Interviewer: We're looking at a small designed protein meant to bind a ZP domain-containing protein from the mussel *Dreissena polymorpha*. These are the starting sequences.

Target: MRTTLRAPTHEPAETDSITFQFQPLTFHLLVKTHPDKMTYNCYIAALSDSEHAQIHTDAGMRAVELRILAALGSATAVTDVSTLDKHDVTTCTAHFSMQPHYFTITV

Starting binder: QDDDDITYTVEPYIYIYIDGDKEYVPLRFRATATDKDGNIQRLNFELNLDNPDDFDSEDEKDKYYRDQALDTAKELAEALRKLQ

Co-folded model of the target and the binder:
């Protein structure tokens, strides 16, 4: 590659990644987002009974991921992290050295 | 926006062992959605895929799982764009 590095290495500053991860010990779906380089959010989403019954199927997991994605904007901020299950907190911090802002999403 | 100008990739990266079937089935996927300007949305998601018993080849099995995950990546990426 002889091309110099003057062409910008283009990574959108507002969106780096979004990650959905199921936590089987708490039965929550976690959504980890980086809306910008300085912000890390972790959303801890509860599942309904019908979602619980279906989460082990492809259609069920997809449906839960879509519901939770649509609900991110109405999530409730967590002001006291000590109220959260430690398994969820550990999962939120395992891949990043940043402290996330935590949110919960009810059914 | 529209899917006509967006390129999607998907790759499994975590598999789960299905003991009753004694087979590894993909569980987690990395996907990218790249628009015509080169902006990339990265998605990592879980999907509990069905494990049909009757594939003629490993290539057919891999295509089946990739196609299922690709459909999900498109739906998630489209939903995310509508929220922004």
């Amino acid at each position: 590659m002889r091309t110099t590095l003057r062409a910008p290495t283009h990574e959108p500053a507002e969106t780096d990644s979004i990650t959905f991860q199921f936590q089987p010990l708490t039965f929550h779906l976690l959504v980890k987002t980086h809306p910008d380089k300085m912000t890390y959010n972790c959303y801890i989403a509860a599942l309904s009974d019908s979602e619980h019954a279906q989460i082990h199927t492809d259609a069920g997991m997809r449906a839960v991921e879509l519901r939770i994605l649509a609900a991110l904007g109405s999530a409730t901020a967590v002001t006291d992290v000590s109220t959260l299950d430690k398994h969820d907190v550990t999962t939120c911090t395992a891949h990043f050295s940043m402290q996330p802002h935590y949110f919960t999403i009810t059914v | 926006q529209d899917d006509d100008d967006i390129t999607y990739t998907v790759e499994p990266y975590i598999y789960i062992y299905i003991d009753g079937d004694k087979e590894y089935v993909p569980l987690r996927f990395r996907a990218t959605a790249t628009d015509k300007d080169g902006n990339i949305q990265r998605l990592n998601f879980e999907l509990n895929l069905d494990n049909p018993d009757d594939f003629d080849s490993e290539d057919e099995k891999d295509k089946y799982y990739r196609d299922q995950a690709l459909d999900t990546a498109k739906e998630l990426a489209e939903a995310l764009r509508k929220l922004q």

How does the starting design sit?

Designer: It makes an edge-to-edge strand pairing and adds a helix. Binder strand 5, mainly R42 to E46, runs beside the target strand holding S17 to F22, with backbone hydrogen bonds at the target's I18 and F20. N48, in the loop after it, hydrogen-bonds around the target's I55 and D58. The binder's only helix lies on a target helix: T72 and E75 meet R62, while L76, L80 and L83 cover greasy residues such as L66 and L69. All of this is modelled: both the structures and the verdicts on binding come from how a structure prediction model rates the interface, not from a laboratory measurement.

Interviewer: The first round is E75M/L76F/L83F, all on the helix. What happens?

Designer: It is predicted to impair binding severely, so the working design stays as it was. Before the change, E75 forms a salt bridge with the target's R62 and touches L66, L76 rests against F20, E65 and L66, and L83 covers L69 and A70. Afterwards the model finds no placement it trusts, so there are no new contacts to read. Losing E75's charge opposite R62 probably costs something, but the three replacements can't be separated.

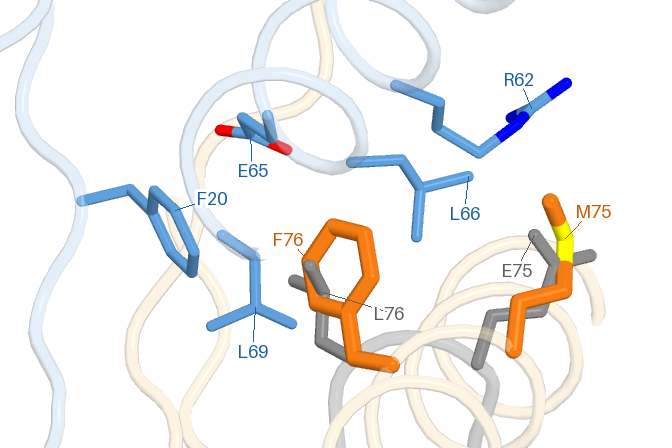
Binder replacements L76F and E75M, old side chains in gray and new ones in orange, near target residues F20, R62, E65, L66 and L69 in blue. In every panel, a dashed line is a polar contact in that particular model; the discussion ignores those that don't recur across predictions.

Interviewer: Next is R28T/F45N, one replacement on strand 4 and one on strand 5.

Designer: A large predicted loss, and neither is kept. In the working design R28 lies against the target's Q21 and F45 against its F20. With both replaced, the model has no dependable pose. A likely contributor is N45, which is polar and has no aromatic ring to set against F20, though R28T changes at the same time.

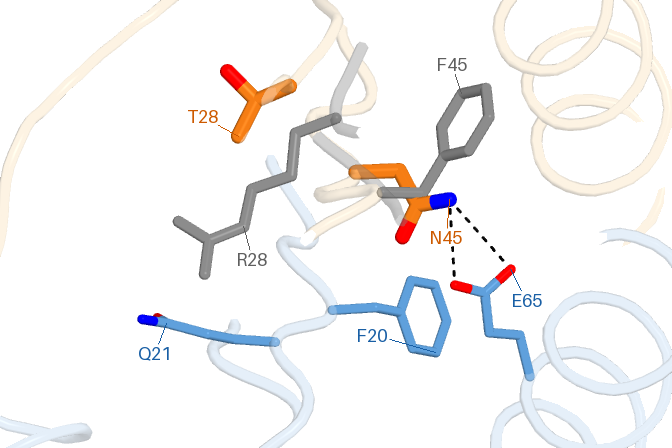
Binder replacements F45N and R28T near target residues F20, Q21 and E65.

Interviewer: F45 comes up again in F45S/L49R/T72E, which also reaches the loop after strand 5 and the start of the helix interface.

Designer: This round is expected to hurt binding a great deal, and the working design is unchanged. F45 covers the target's F20, L49 touches D58, and T72 hydrogen-bonds to R62. On paper, R49 and E72 each bring a charge opposite to that of their target neighbor, yet the model can't place the variant confidently. Serine is small and polar where F45 was large and aromatic, which may outweigh any benefit, but that is an inference from a triple change.

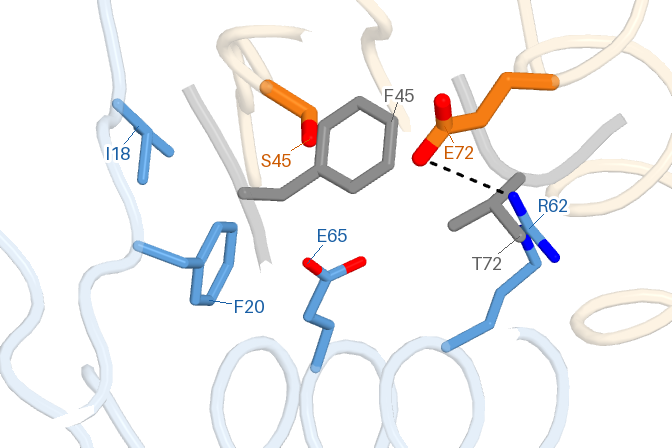
Binder replacements T72E and F45S near target residues I18, F20, R62 and E65.

Interviewer: What about L43K/L83Y, on strand 5 and near the end of the helix?

Designer: It is predicted to destabilize the complex strongly, so it is dropped. L43 packs against the target's I18, and L83 against L69 and A70. No reliable pose remains to show where K43 or Y83 would go. Lysine puts a charge beside greasy I18, a plausible cost, but Y83 could matter just as much.

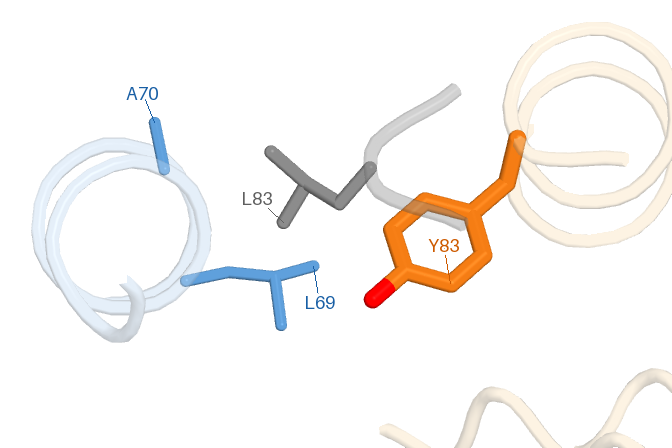
Binder replacement L83Y, laid onto the earlier design's pose, near target residues L69 and A70.

Interviewer: Then Q41L/E46N, both on strand 5.

Designer: A plain predicted loss, smaller than those so far, and the working design stands. Position 41 only grazes the target with either residue. E46 does more: it packs on the target's Q21, F22 and M61, and its side chain hydrogen-bonds to F22's backbone. N46 keeps M61 and gains a hydrogen bond to E65, but gives up Q21 and F22. Asparagine's shorter side chain may explain that, although the whole pose also shifts.

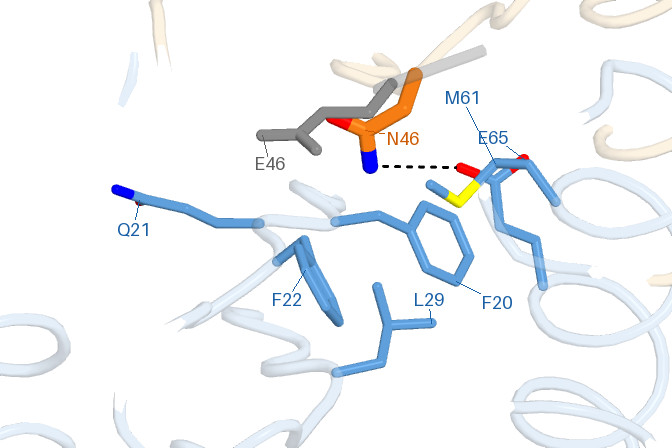
Binder replacement E46N near target residues F20, Q21, F22, L29, M61 and E65.

Interviewer: I16Y/N44D pairs a loop position with the middle of strand 5.

Designer: Binding is predicted to diminish sharply, and nothing carries forward. I16 has no steady contact with the target. N44 is busy: its backbone bonds with the target's I18 and F20, and its side chain packs on T19 and hydrogen-bonds to it. The variant has no trustworthy pose, so the contacts don't show which replacement is responsible.

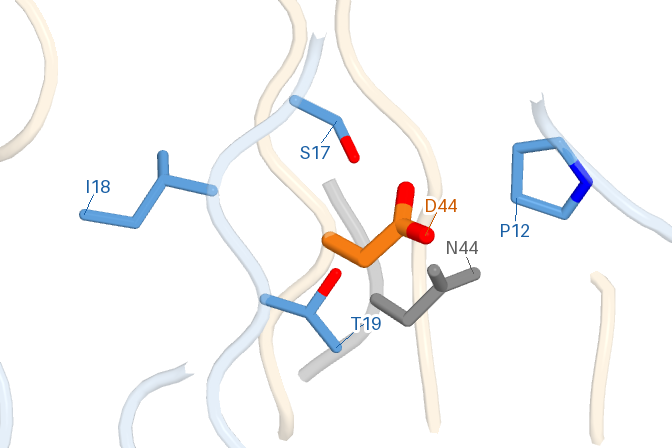
Binder replacement N44D near target residues P12, S17, I18 and T19.

Interviewer: N44D returns with a different partner, Q84L, at the very end of the chain. Does that change the picture?

Designer: No, it is again expected to hurt binding badly, and the working design remains. Q84 has no steady target contact to lose. N44D has now failed with two different partners, which raises suspicion about aspartate here, but it has not been tested alone and the pose is again too uncertain to read.

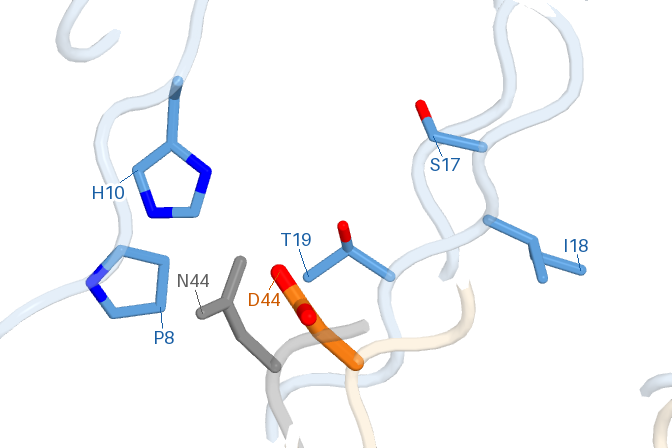
Binder replacement N44D near target residues P8, H10, S17, I18 and T19.

Interviewer: Now I40T/Q41L/L80A, two neighbors on strand 5 and one helix position.

Designer: This is predicted to boost binding by a large margin, and all three replacements enter the working design. L41 now packs on the target's D16 and I18, where Q41 only grazed I18. T40 comes near P12, T15 and D16. A80 gives up most of L80's packing on I18 and L69, so there is a cost too. The pose shifts, and R28 now hydrogen-bonds to F20's backbone. Leucine's greasy side chain suits I18, which may help, but Q41L did not rescue its earlier pairing with E46N, so the credit belongs to the trio.

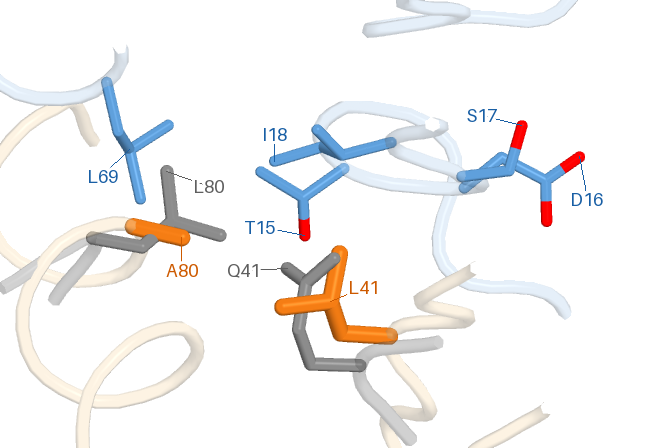
Binder replacements Q41L and L80A near target residues T15, D16, S17, I18 and L69.

Interviewer: On that new background comes N44E/T72S, one on strand 5 and one on the helix.

Designer: A predicted gain, clear but smaller, and both are carried forward. E44 keeps the backbone pairing with the target's I18 and F20 and still packs on T19, though the side-chain hydrogen bond to T19 goes. S72 keeps the hydrogen bond to R62, as expected when one hydroxyl replaces another. E75 regains its salt bridge with R62, while E46 loses hydrogen bonds to F22 and E65. Charge alone can't be what sank N44D, since glutamate carries the same charge.

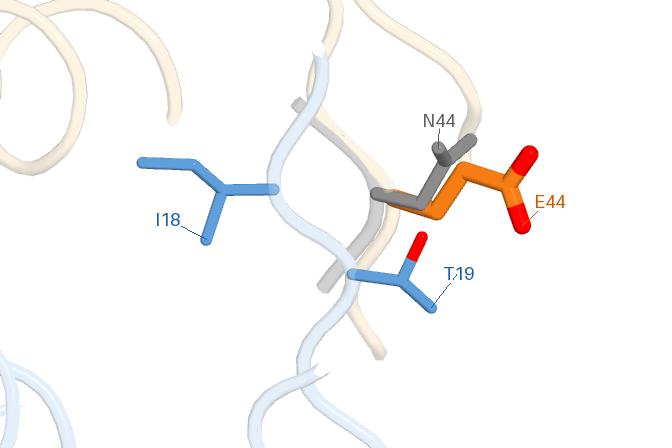
Binder replacement N44E near target residues I18 and T19.

Interviewer: Y15E/N48F changes two loops.

Designer: It is predicted to impair binding, so the working design keeps Y15 and N48. Y15 hydrogen-bonds to the target's Q21; E15 turns to H95 instead. N48 hydrogen-bonds to I55's backbone, pairs with D58 through its own backbone, and packs on H56 and T57. F48 packs on H56 and M61 but makes none of those hydrogen bonds. Phenylalanine's side chain can't form them, a probable part of the loss, alongside whatever Y15E costs.

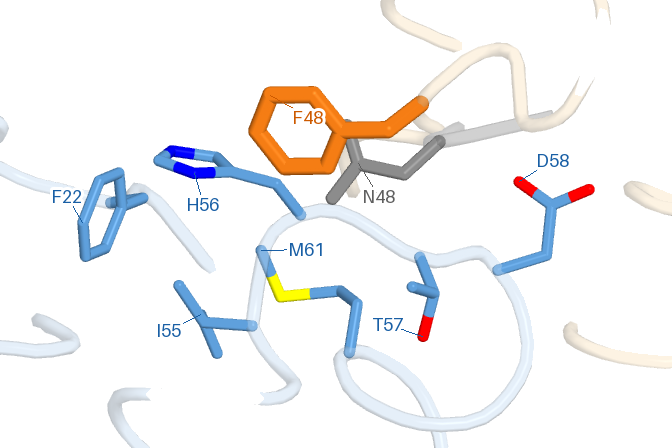
Binder replacement N48F near target residues F22, I55, H56, T57, D58 and M61.

Interviewer: And E46P/Q68K, on strand 5 and the helix?

Designer: A predicted loss, and neither is adopted. Yet the local contacts look respectable: P46 still packs on the target's M61 and adds F20, while K68 forms a salt bridge with D58 where Q68 had no steady contact. Y17 does lose its hydrogen bond to Q23. The contacts don't really account for the result, and they show that a new salt bridge doesn't guarantee a better prediction.

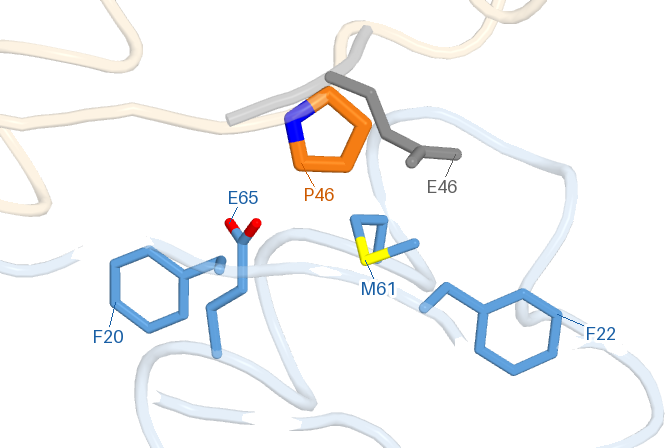
Binder replacement E46P near target residues F20, F22, M61 and E65.

Interviewer: Y15E/R42P/E46P brings back two of those replacements and adds a proline at 42.

Designer: It is expected to hurt binding severely, and the working design is untouched. R42 pairs with the target's D16 and I18 through its backbone and packs on S17. With the triple change, no confident pose survives. Proline limits the backbone hydrogen bonding a strand can offer, so two of them in strand 5 are a reasonable suspect.

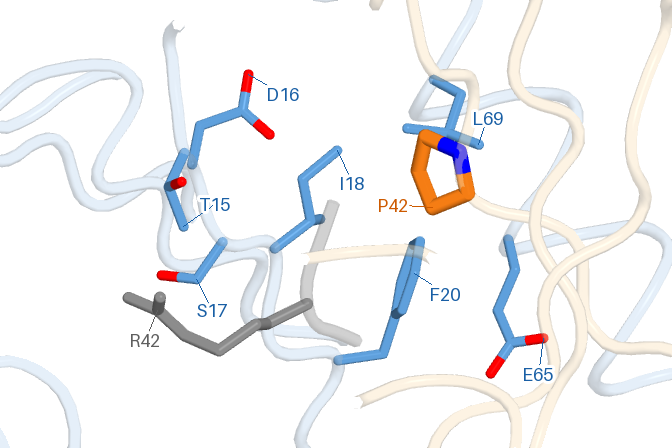
Binder replacement R42P, laid onto the earlier design's pose, near target residues T15, D16, S17, I18, F20, E65 and L69.

Interviewer: R42P again, this time in D19E/R42P, with D19 on strand 2.

Designer: Another large predicted loss, and it is set aside. This time the pose can be read. E19 still packs on the target's L25, as D19 does. P42 keeps S17 and the backbone bond with I18 but loses the one with D16, which fits proline's limits. The pose also shifts, so that lost bond need not be the whole story.

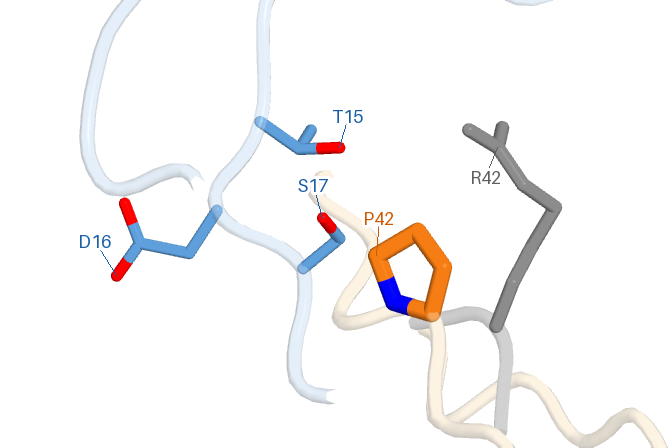
Binder replacement R42P near target residues T15, D16 and S17.

Interviewer: D19G/L41R/A80L touches strand 2, strand 5 and the helix, and puts leucine back at 80.

Designer: It is predicted to destabilize the complex strongly, so D19, L41 and A80 stay. D19 packs on the target's L25, L41 on D16 and I18, and A80 only brushes I18 and L69. The variant gives no dependable pose. Arginine might have been drawn to D16's opposite charge, but it gives up leucine's greasy match to I18. The contacts can't divide the blame.

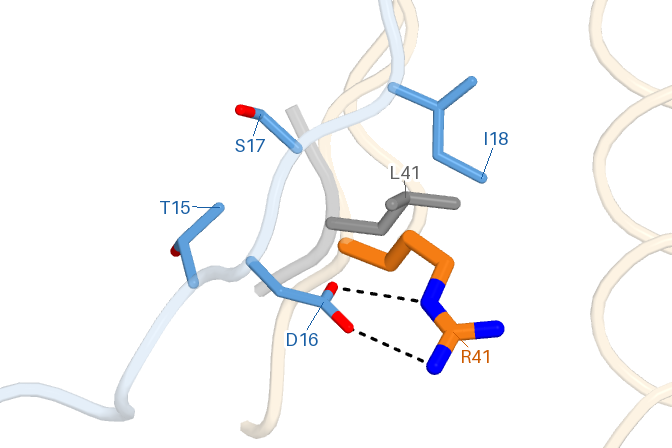
Binder replacement L41R near target residues T15, D16, S17 and I18.

Interviewer: T40S/L41N/L83M?

Designer: Binding is again predicted to diminish greatly, and the working design holds. T40 pairs with the target's D16 through its backbone, L41 packs on D16 and I18, and L83 covers L69 and A70. No trusted pose replaces that. T40S and L83M are mild changes in character, so polar N41 beside I18 is the likelier problem, though that is only an inference.

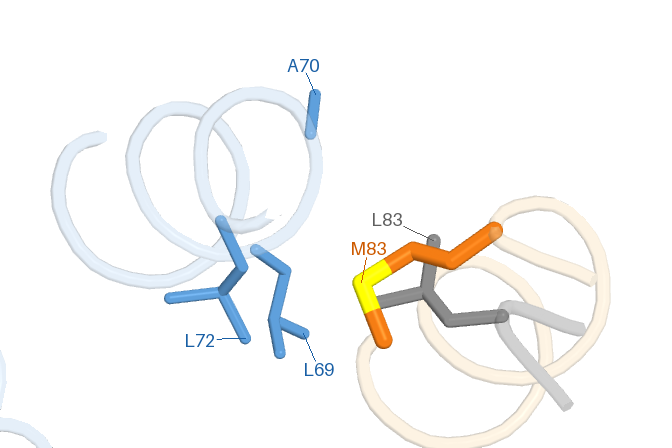
Binder replacement L83M near target residues L69, A70 and L72.

Interviewer: R28M/N39H/R42L changes strand 4 and two places on strand 5.

Designer: Essentially no predicted change, so the working design stays. M28 loses R28's hydrogen bond to F20's backbone, and H39 loses N39's slight touch on E14. L42, however, keeps everything R42 has: the backbone bonds with D16 and I18, and the packing on S17. That suggests the arginine side chain matters little at 42, provided the backbone pairing survives.

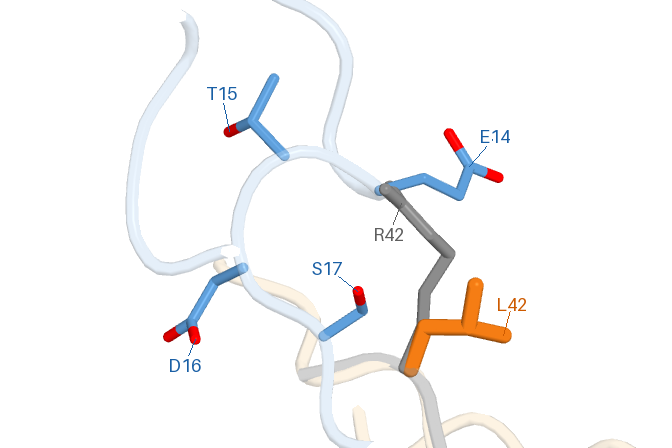
Binder replacement R42L near target residues E14, T15, D16 and S17.

Interviewer: So which design comes out best overall?

Designer: The one from the N44E/T72S round. It carries I40T, Q41L, N44E, T72S and L80A, and its predicted gain over the start is large.

Best design: QDDDDITYTVEPYIYIYIDGDKEYVPLRFRATATDKDGNTLRLEFELNLDNPDDFDSEDEKDKYYRDQALDSAKELAEAARKLQ

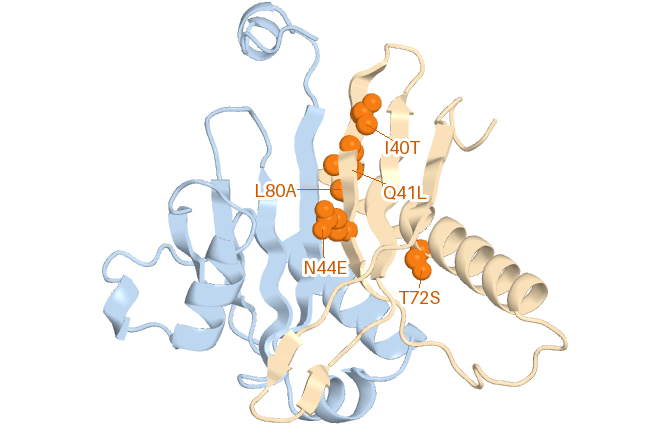
The whole complex, target in pale blue and binder in pale orange, with side chains that differ from the start shown as orange spheres.

Interviewer: What does this target want from a binder?

Designer: The predictions favor a strand that keeps its backbone pairing with the target from D16 to F20. Position 42 tolerates leucine or arginine, but both rounds with proline there fare badly. At 41, leucine suits I18 in the best design, while arginine and asparagine appear only in failing groups. At 45, keep the aromatic ring against F20; serine and asparagine both coincide with large losses. At 44, glutamate is favored and aspartate is doubtful. E46 is worth keeping, since asparagine and proline appear only in losing rounds.

In the loop, N48 earns its place through hydrogen bonds near I55 and D58. On the helix, a small hydroxyl at 72 and an acid at 75 suit R62, and leucines at 76 and 83 suit the greasy patch around L66 and L69. Alanine at 80 is acceptable within the best combination. Avoid trading greasy contacts for polar ones, or counting on one new salt bridge to pay for other changes. Most of these replacements were made in company, so each lesson is a lean in the predictions, and whether the design truly binds remains unknown.